Client: The target is a DUF2513 domain-containing protein from Tissierellia, with this sequence: MKLNQDCIRDILLYLESNLKLDKYMMHKELINNLTDYSKEDIEYSLLKLDEADFVDMHIVSADNITFYSCVIYDITIQGHNFLDSIRPQSVWEKVKNKSSKLGVSSLNSIFQISTMLISEYIKNSI

The starting design is a 76-residue minibinder: SKLEELLKALKRAPKKVIVRMAKVFQQIDPSIEPVSDPNFDPEKARQELLEKGKKLEGRKALFFMAMTEEVIEENQ

Predicted complex (target, then binder):
């Protein structure tokens, strides 16, 4: 399944705004509030955020359903660093364009690109 | 407390809720008797879930509360 890059960014922004210390969020809240994305896009994005250690969560399997439920606890330090590198919209557009031209789509590859571009953005915005 | 409310609800919950919670909670505590065991007893499982739930801390407590609430709501 192809990763929806905008879905990744919107999940992180939503979690940052709505997930409080020592609380949890069920993945169904993301599905219900991020209505621009399919259930499948959100679930696949959560799988990749978990694998990359950007979001701290527990994916629950039951009744032969791999993604029965998901309890989301926090954005990790790595997740916050990634989000900060893609927060400016102009940087995000450049990250998507460069990753497309290079034919890379993994979150770690995108993070390498965004790290370089956010440094240039900061230098040009001072 | 929210935990006390959920434990009270679990104490009176139907057998099918207990079976589901045992399946779910076993993923983070393998000492829970598997539901597939021929000797699985839902009432013994209920007491074990209640006892362990009272003692949970940190992420396991959040998981227990989250999943207890969801499983109960799903079966209302």
């Amino acid at each position: 399944m192809k990763l929806n890059q905008d879905c990744i960014r919107d999940i992180l922004l939503y979690l940052e705004s709505n997930l409080k210390l020592d609380k949890y969020m069920m993945h169904k809240e993301l599905i219900n509030n991020l209505t621009d994305y399919s259930k499948e896009d959100i679930e696949y994005s959560l799988l990749k955020l978990d694998e990359a250690d950007f979001v701290d969560m527990h994916i629950v399997s039951a009744d032969n359903i791999t993604f029965y439920s998901c309890v989301i606890y926090d954005i990790t330090i790595q997740g916050h660093n990634f989000l900060d590198s893609i927060r400016p919209q102009s940087v995000w557009e450049k990250v998507k364009n460069k990753s497309s031209k290079l034919g890379v789509s993994s979150l770690n590859s995108i993070f390498q690109i965004s790290t370089m571009l956010i440094s240039e953005y900061i230098k040009n915005s001072i | 407390s929210k935990l006390e409310e959920l434990l009270k609800a679990l104490k009176r919950a139907p057998k099918k809720v207990i079976v589901r919670m045992a399946k779910v909670f076993q993923q983070i505590d393998p000492s829970i008797e598997p539901v597939s065991d021929p000797n699985f007893d839902p009432e013994k499982a209920r007491q074990e879930l209640l006892e362990k739930g009272k003692k949970l801390e940190g992420r396991k407590a959040l998981f227990f509360m989250a999943m207890t609430e969801e499983v109960i709501e799903e079966n209302q």

Consultant: Every structure and binding outcome here is a computed prediction rather than a measurement.

Client: Is E70→L in the binder likely to strengthen binding?

Consultant: No, it is predicted to weaken it. E70, on binder helix 4, forms a salt bridge with target K28 and a hydrogen bond with target S69. Leucine can make neither and rests against target Y68 instead, while binder M67 loses touch with target S69 and V71. The site seems to suit a polar group.

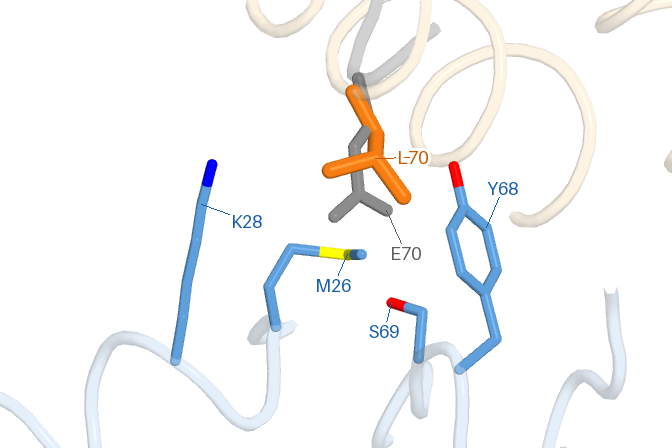
E70→L, with the old side chain in gray, the new one in orange, and target M26, K28, Y68 and S69 in blue. The close-ups each come from a single predicted structure, whose polar contacts are dashed; the discussion ignores those that don't recur across predictions.

Client: My colleague thinks the R20→A/L62→H mutant binds more poorly than the incumbent, our best design so far. Is that true?

Consultant: Yes, the prediction agrees. On helix 2, alanine gives up R20's salt bridge with target D63 and hydrogen bond with target Y68. On helix 4, histidine gains a hydrogen bond to the backbone of target D22 but loses L62's contact with target Y73. Either substitution could be responsible.

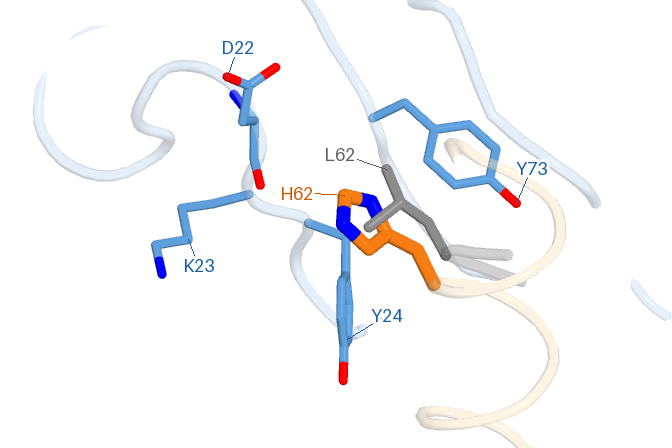
L62→H, with target D22, K23, Y24 and Y73.

Client: Does R20→K undermine what the incumbent already does well?

Consultant: No, it is predicted to build on it, and this mutant becomes the incumbent. Lysine keeps the bonds to target D63 and Y68 and also lies against that tyrosine, while binder L62 picks up target K23. The slimmer side chain may fit more easily, though these contacts need not be the cause.

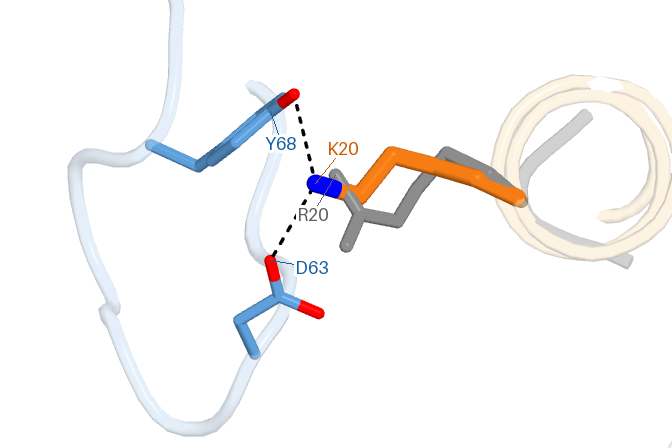
R20→K, with target D63 and Y68.

Client: Suppose someone swaps in E70→R. Is that an upgrade for binding?

Consultant: No, a predicted downgrade. In the incumbent, E70 touches target M26 and pairs with target K28. Arginine contacts target M26 and Y68, but the salt bridge goes, as does binder K20's hydrogen bond to target Y68. A positive charge near the target's K28 is probably unwelcome.

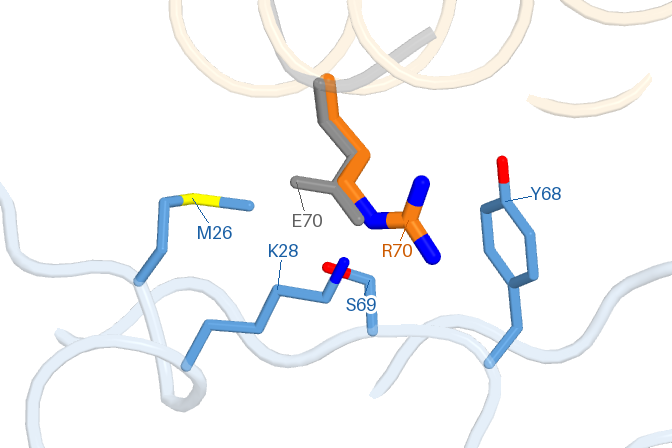
E70→R, with target M26, K28, Y68 and S69.

Client: How does L62→Y affect the thermodynamic favourability of binding?

Consultant: It is predicted to go down. Tyrosine keeps leucine's contacts with target D22, Y24 and Y73 and adds a hydrogen bond to the D22 backbone. However, it loses target K23, and neighbouring binder F63 loses target V71. The ring may disturb the packing by more than a hydrogen bond repays.

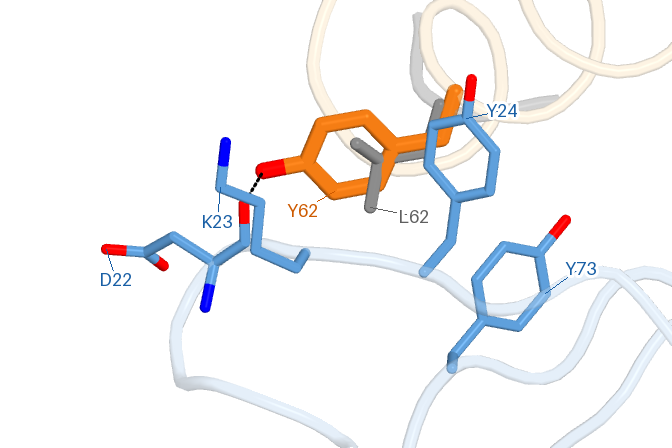
L62→Y, with target D22, K23, Y24 and Y73.

Client: Would you keep the R59→L mutant or drop it?

Consultant: Drop it; predicted binding suffers badly. R59, on binder helix 4, forms a salt bridge with target D56 and leans on target Y73. With leucine, the binder cannot be placed reliably, so there are no new contacts to interpret. Losing the charge pair is a plausible cause.

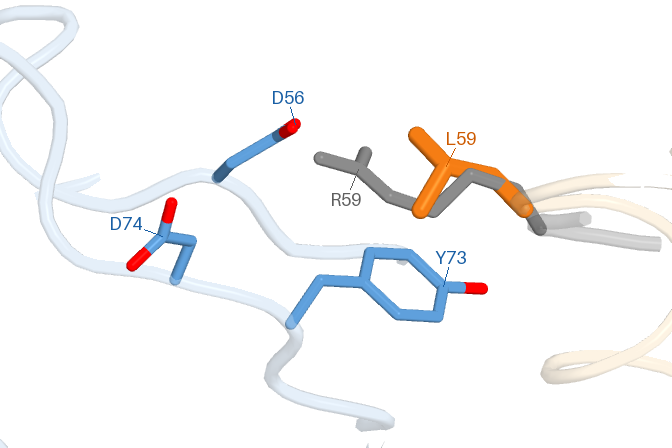
R59→L, with target D56, Y73 and D74.

Client: Is A66→G/E70→Q likely to strengthen binding?

Consultant: Yes, that is the prediction, and both substitutions join K20 in the incumbent. On helix 4, A66 sits against target Y24, M26 and V71, whereas glycine only grazes the first two. Glutamine keeps the contact with target M26 and trades the salt bridge to target K28 for a hydrogen bond to target S69. Binder M65 also reaches target Y24. Glycine usually costs helix stability, but here it may let the helix settle closer. This mutant alone cannot assign the credit.

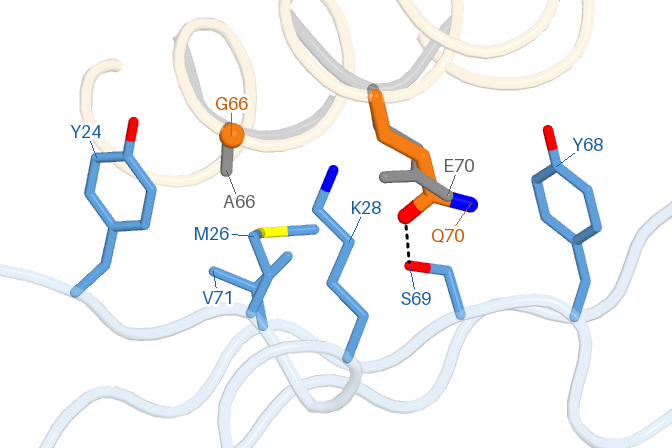
A66→G/E70→Q, with target Y24, M26, K28, Y68, S69 and V71.

Client: Is my colleague right that F63→V binds more poorly than the incumbent?

Consultant: Yes, far more poorly in the prediction. F63, on binder helix 4, spreads across target H58, V60 and V71. Valine touches target H58, V71 and Y73 but misses V60, and binder K20 and L62 both lose some packing. A short, branched side chain apparently cannot replace the broad ring.

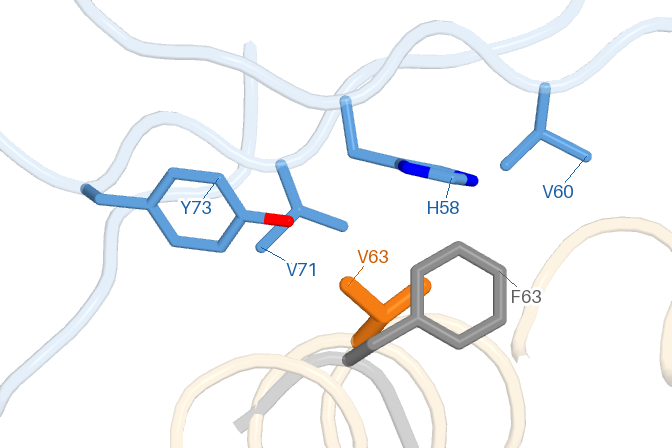
F63→V, with target H58, V60, V71 and Y73.

Client: Does Q70→E undermine the incumbent's hold on the target?

Consultant: No, it is predicted to keep pace, and Q70 stays. Glutamate retains the contacts with target M26 and S69 and restores the salt bridge to target K28, for no clear benefit. Since the two residues perform alike here, A66→G probably accounts for the earlier paired gain.

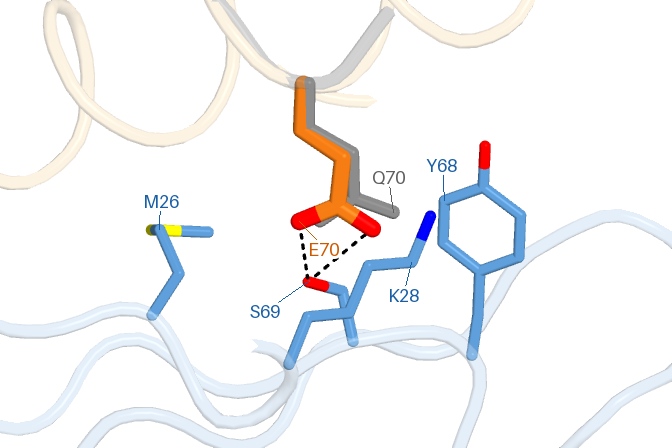
Q70→E, with target M26, K28, Y68 and S69.

Client: Would swapping in R59→W/E69→Y be an upgrade?

Consultant: No, a large predicted downgrade. These helix 4 substitutions remove the arginine that pairs with target D56 and the glutamate that hydrogen-bonds to target Y24, and no trustworthy arrangement of the complex emerges. That echoes R59→L, although the substitution at binder position 69 may contribute too.

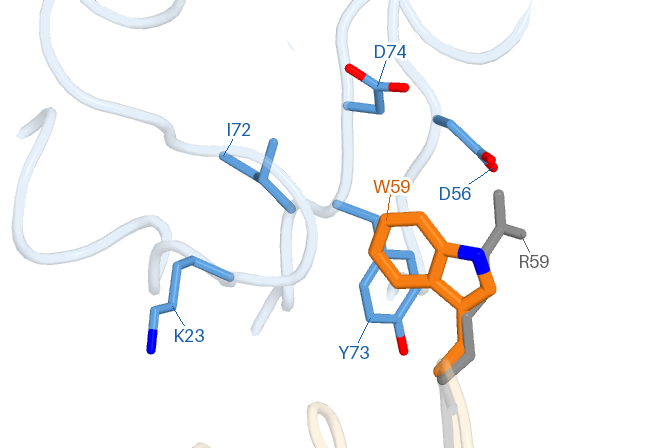
R59→W, laid onto the earlier design's pose, with target K23, D56, I72, Y73 and D74.

Client: What does K20→D do to the thermodynamic favourability of binding?

Consultant: It is essentially unaffected in the prediction, so K20 stays. Aspartate loses lysine's interactions with target D63 and Y68 and finds no lasting replacement. The contacts do not explain this tolerance, which cautions against crediting them for the gain from R20→K.

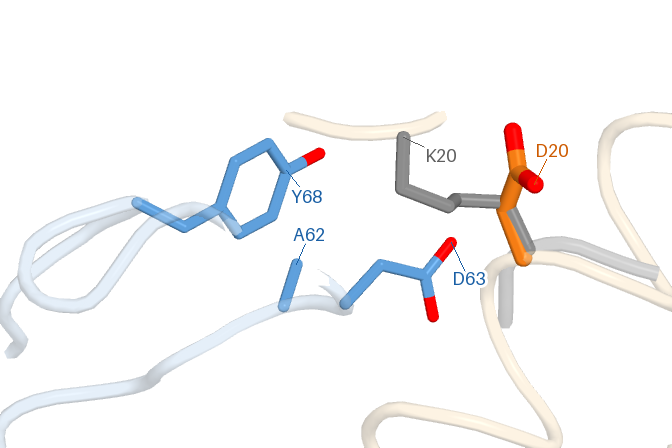
K20→D, with target A62, D63 and Y68.

Client: Would you keep or drop Q27→G/M67→A?

Consultant: Drop it; modelled binding suffers greatly. Q27, on binder helix 2, hydrogen-bonds to the backbone of target S61, while M67, on helix 4, nestles among target V60, Y68, S69 and V71. Their small replacements only skim the target. Binder K23 takes over the salt bridge to target D63 from binder K20, suggesting that helix 2 shifts. Lost hydrophobic packing and the lost hydrogen bond could both matter.

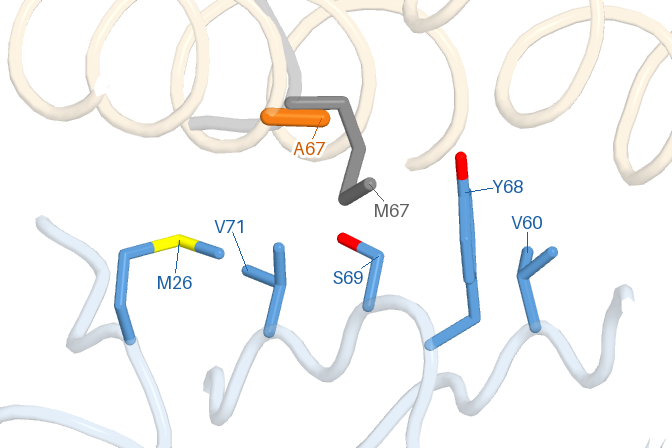
M67→A, with target M26, V60, Y68, S69 and V71.

Client: Is G66→F likely to strengthen binding?

Consultant: No, it is expected to weaken it severely. Glycine lies just within reach of target Y24 and M26, and with phenylalanine the binder has no dependable placement. There is probably too little room for a ring.

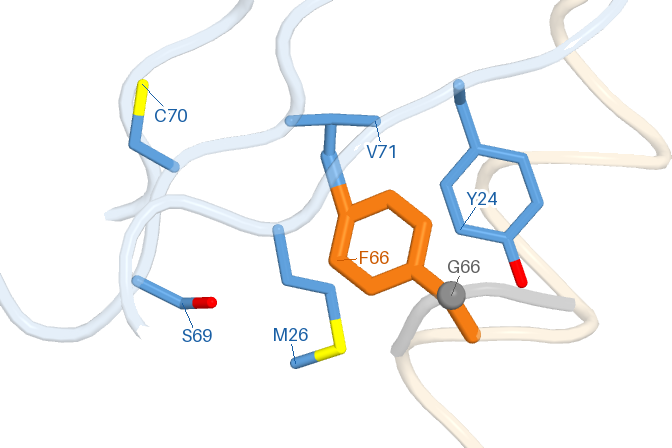
G66→F, with target Y24, M26, S69, C70 and V71.

Client: My colleague suspects that L62→I binds more poorly than the incumbent. Do you agree?

Consultant: Yes, and the predicted loss is large. Isoleucine keeps target Y24 and Y73 but loses leucine's contacts with target loop residues D22 and K23. The two side chains are the same size, so branching nearer the backbone seems to spoil the fit.

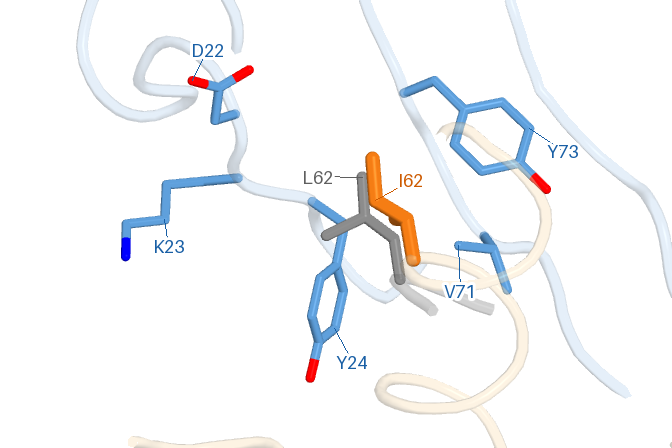
L62→I, with target D22, K23, Y24, V71 and Y73.

Client: Does G66→E undermine what the incumbent does well?

Consultant: Yes, it sharply undermines predicted binding, and the binder's position again becomes uncertain. Glutamate would bring bulk and charge to where glycine brushes target Y24 and M26. Together with the alanine and phenylalanine results, this suggests that smaller is better here.

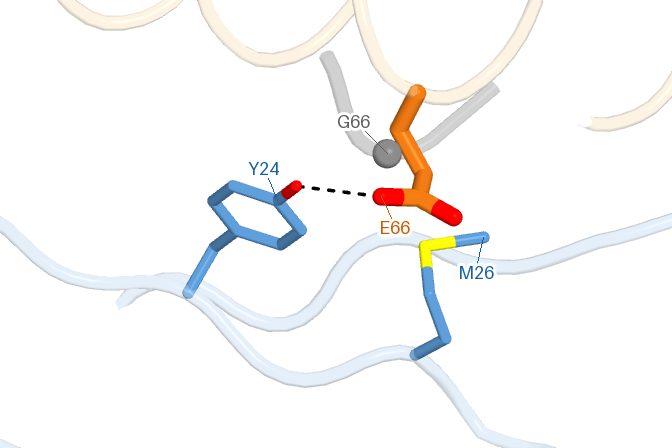
G66→E, with target Y24 and M26.

Client: Suppose someone swaps in R59→K. Is that an upgrade?

Consultant: Yes, a predicted upgrade, and K59 enters the incumbent. Like arginine, lysine pairs with target D56 and lies against target Y73. Both offer a positive charge on a long stem, and the unchanged contacts do not reveal why lysine does better.

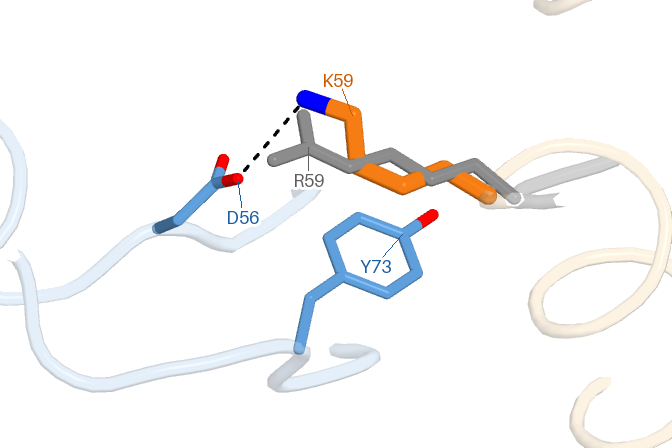
R59→K, with target D56 and Y73.

Client: How is the favourability of binding affected by F63→M?

Consultant: It falls steeply in the prediction. Of phenylalanine's partners, target H58, V60 and V71, methionine keeps only H58. Binder L62 also loses target D22 and K23, and binder M67 loses target V71. As with valine, hydrophobicity alone appears insufficient; these target strands seem to suit a flat ring.

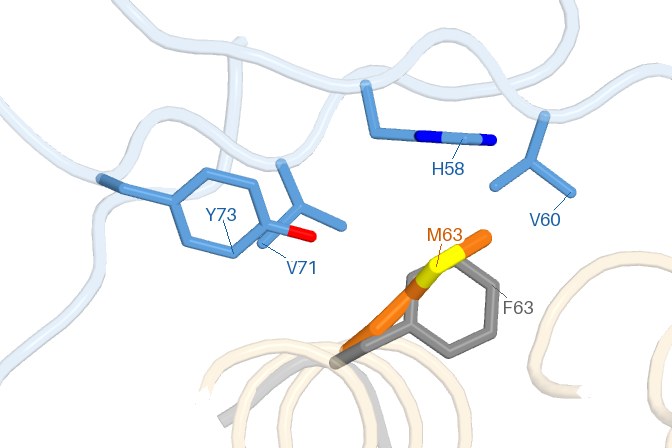
F63→M, with target H58, V60, V71 and Y73.

Client: Which design is best overall?

Consultant: The incumbent carrying R20→K/R59→K/A66→G/E70→Q. Its predicted binding is far better than the starting design's, and its interface is modelled with confidence. Its sequence is: SKLEELLKALKRAPKKVIVKMAKVFQQIDPSIEPVSDPNFDPEKARQELLEKGKKLEGKKALFFMGMTEQVIEENQ

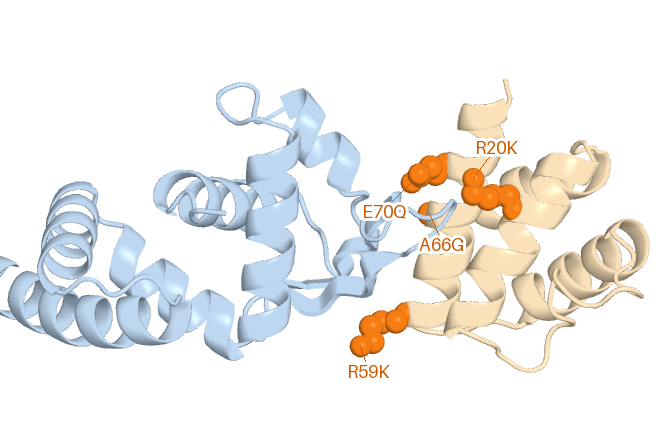
The final complex, with the target in pale blue, the binder in pale orange, and side chains that differ from the start as orange spheres.

Client: What does this target want from a binder?

Consultant: The predictions favour an interface carried mainly by binder helix 4. Position 59 does best with a positive charge, preferably lysine, beside target D56 and Y73. Leucine suits position 62, against the target's D22 to Y24 loop, and phenylalanine suits 63, across target H58, V60 and V71. Glycine is favoured at 66, facing target Y24 and M26, and either glutamine or glutamate at 70, near target M26 and S69.

Binder Q27 and M67 are worth retaining, though the evidence covers them only as a pair. Binder position 20 is more forgiving, with aspartate doing about as well as lysine.

The predictions argue against a hydrophobic residue at binder position 59, bulk at 66, and leucine or arginine at 70. They also discourage isoleucine or tyrosine at 62 and valine or methionine at 63, where the target appears to select for a particular shape.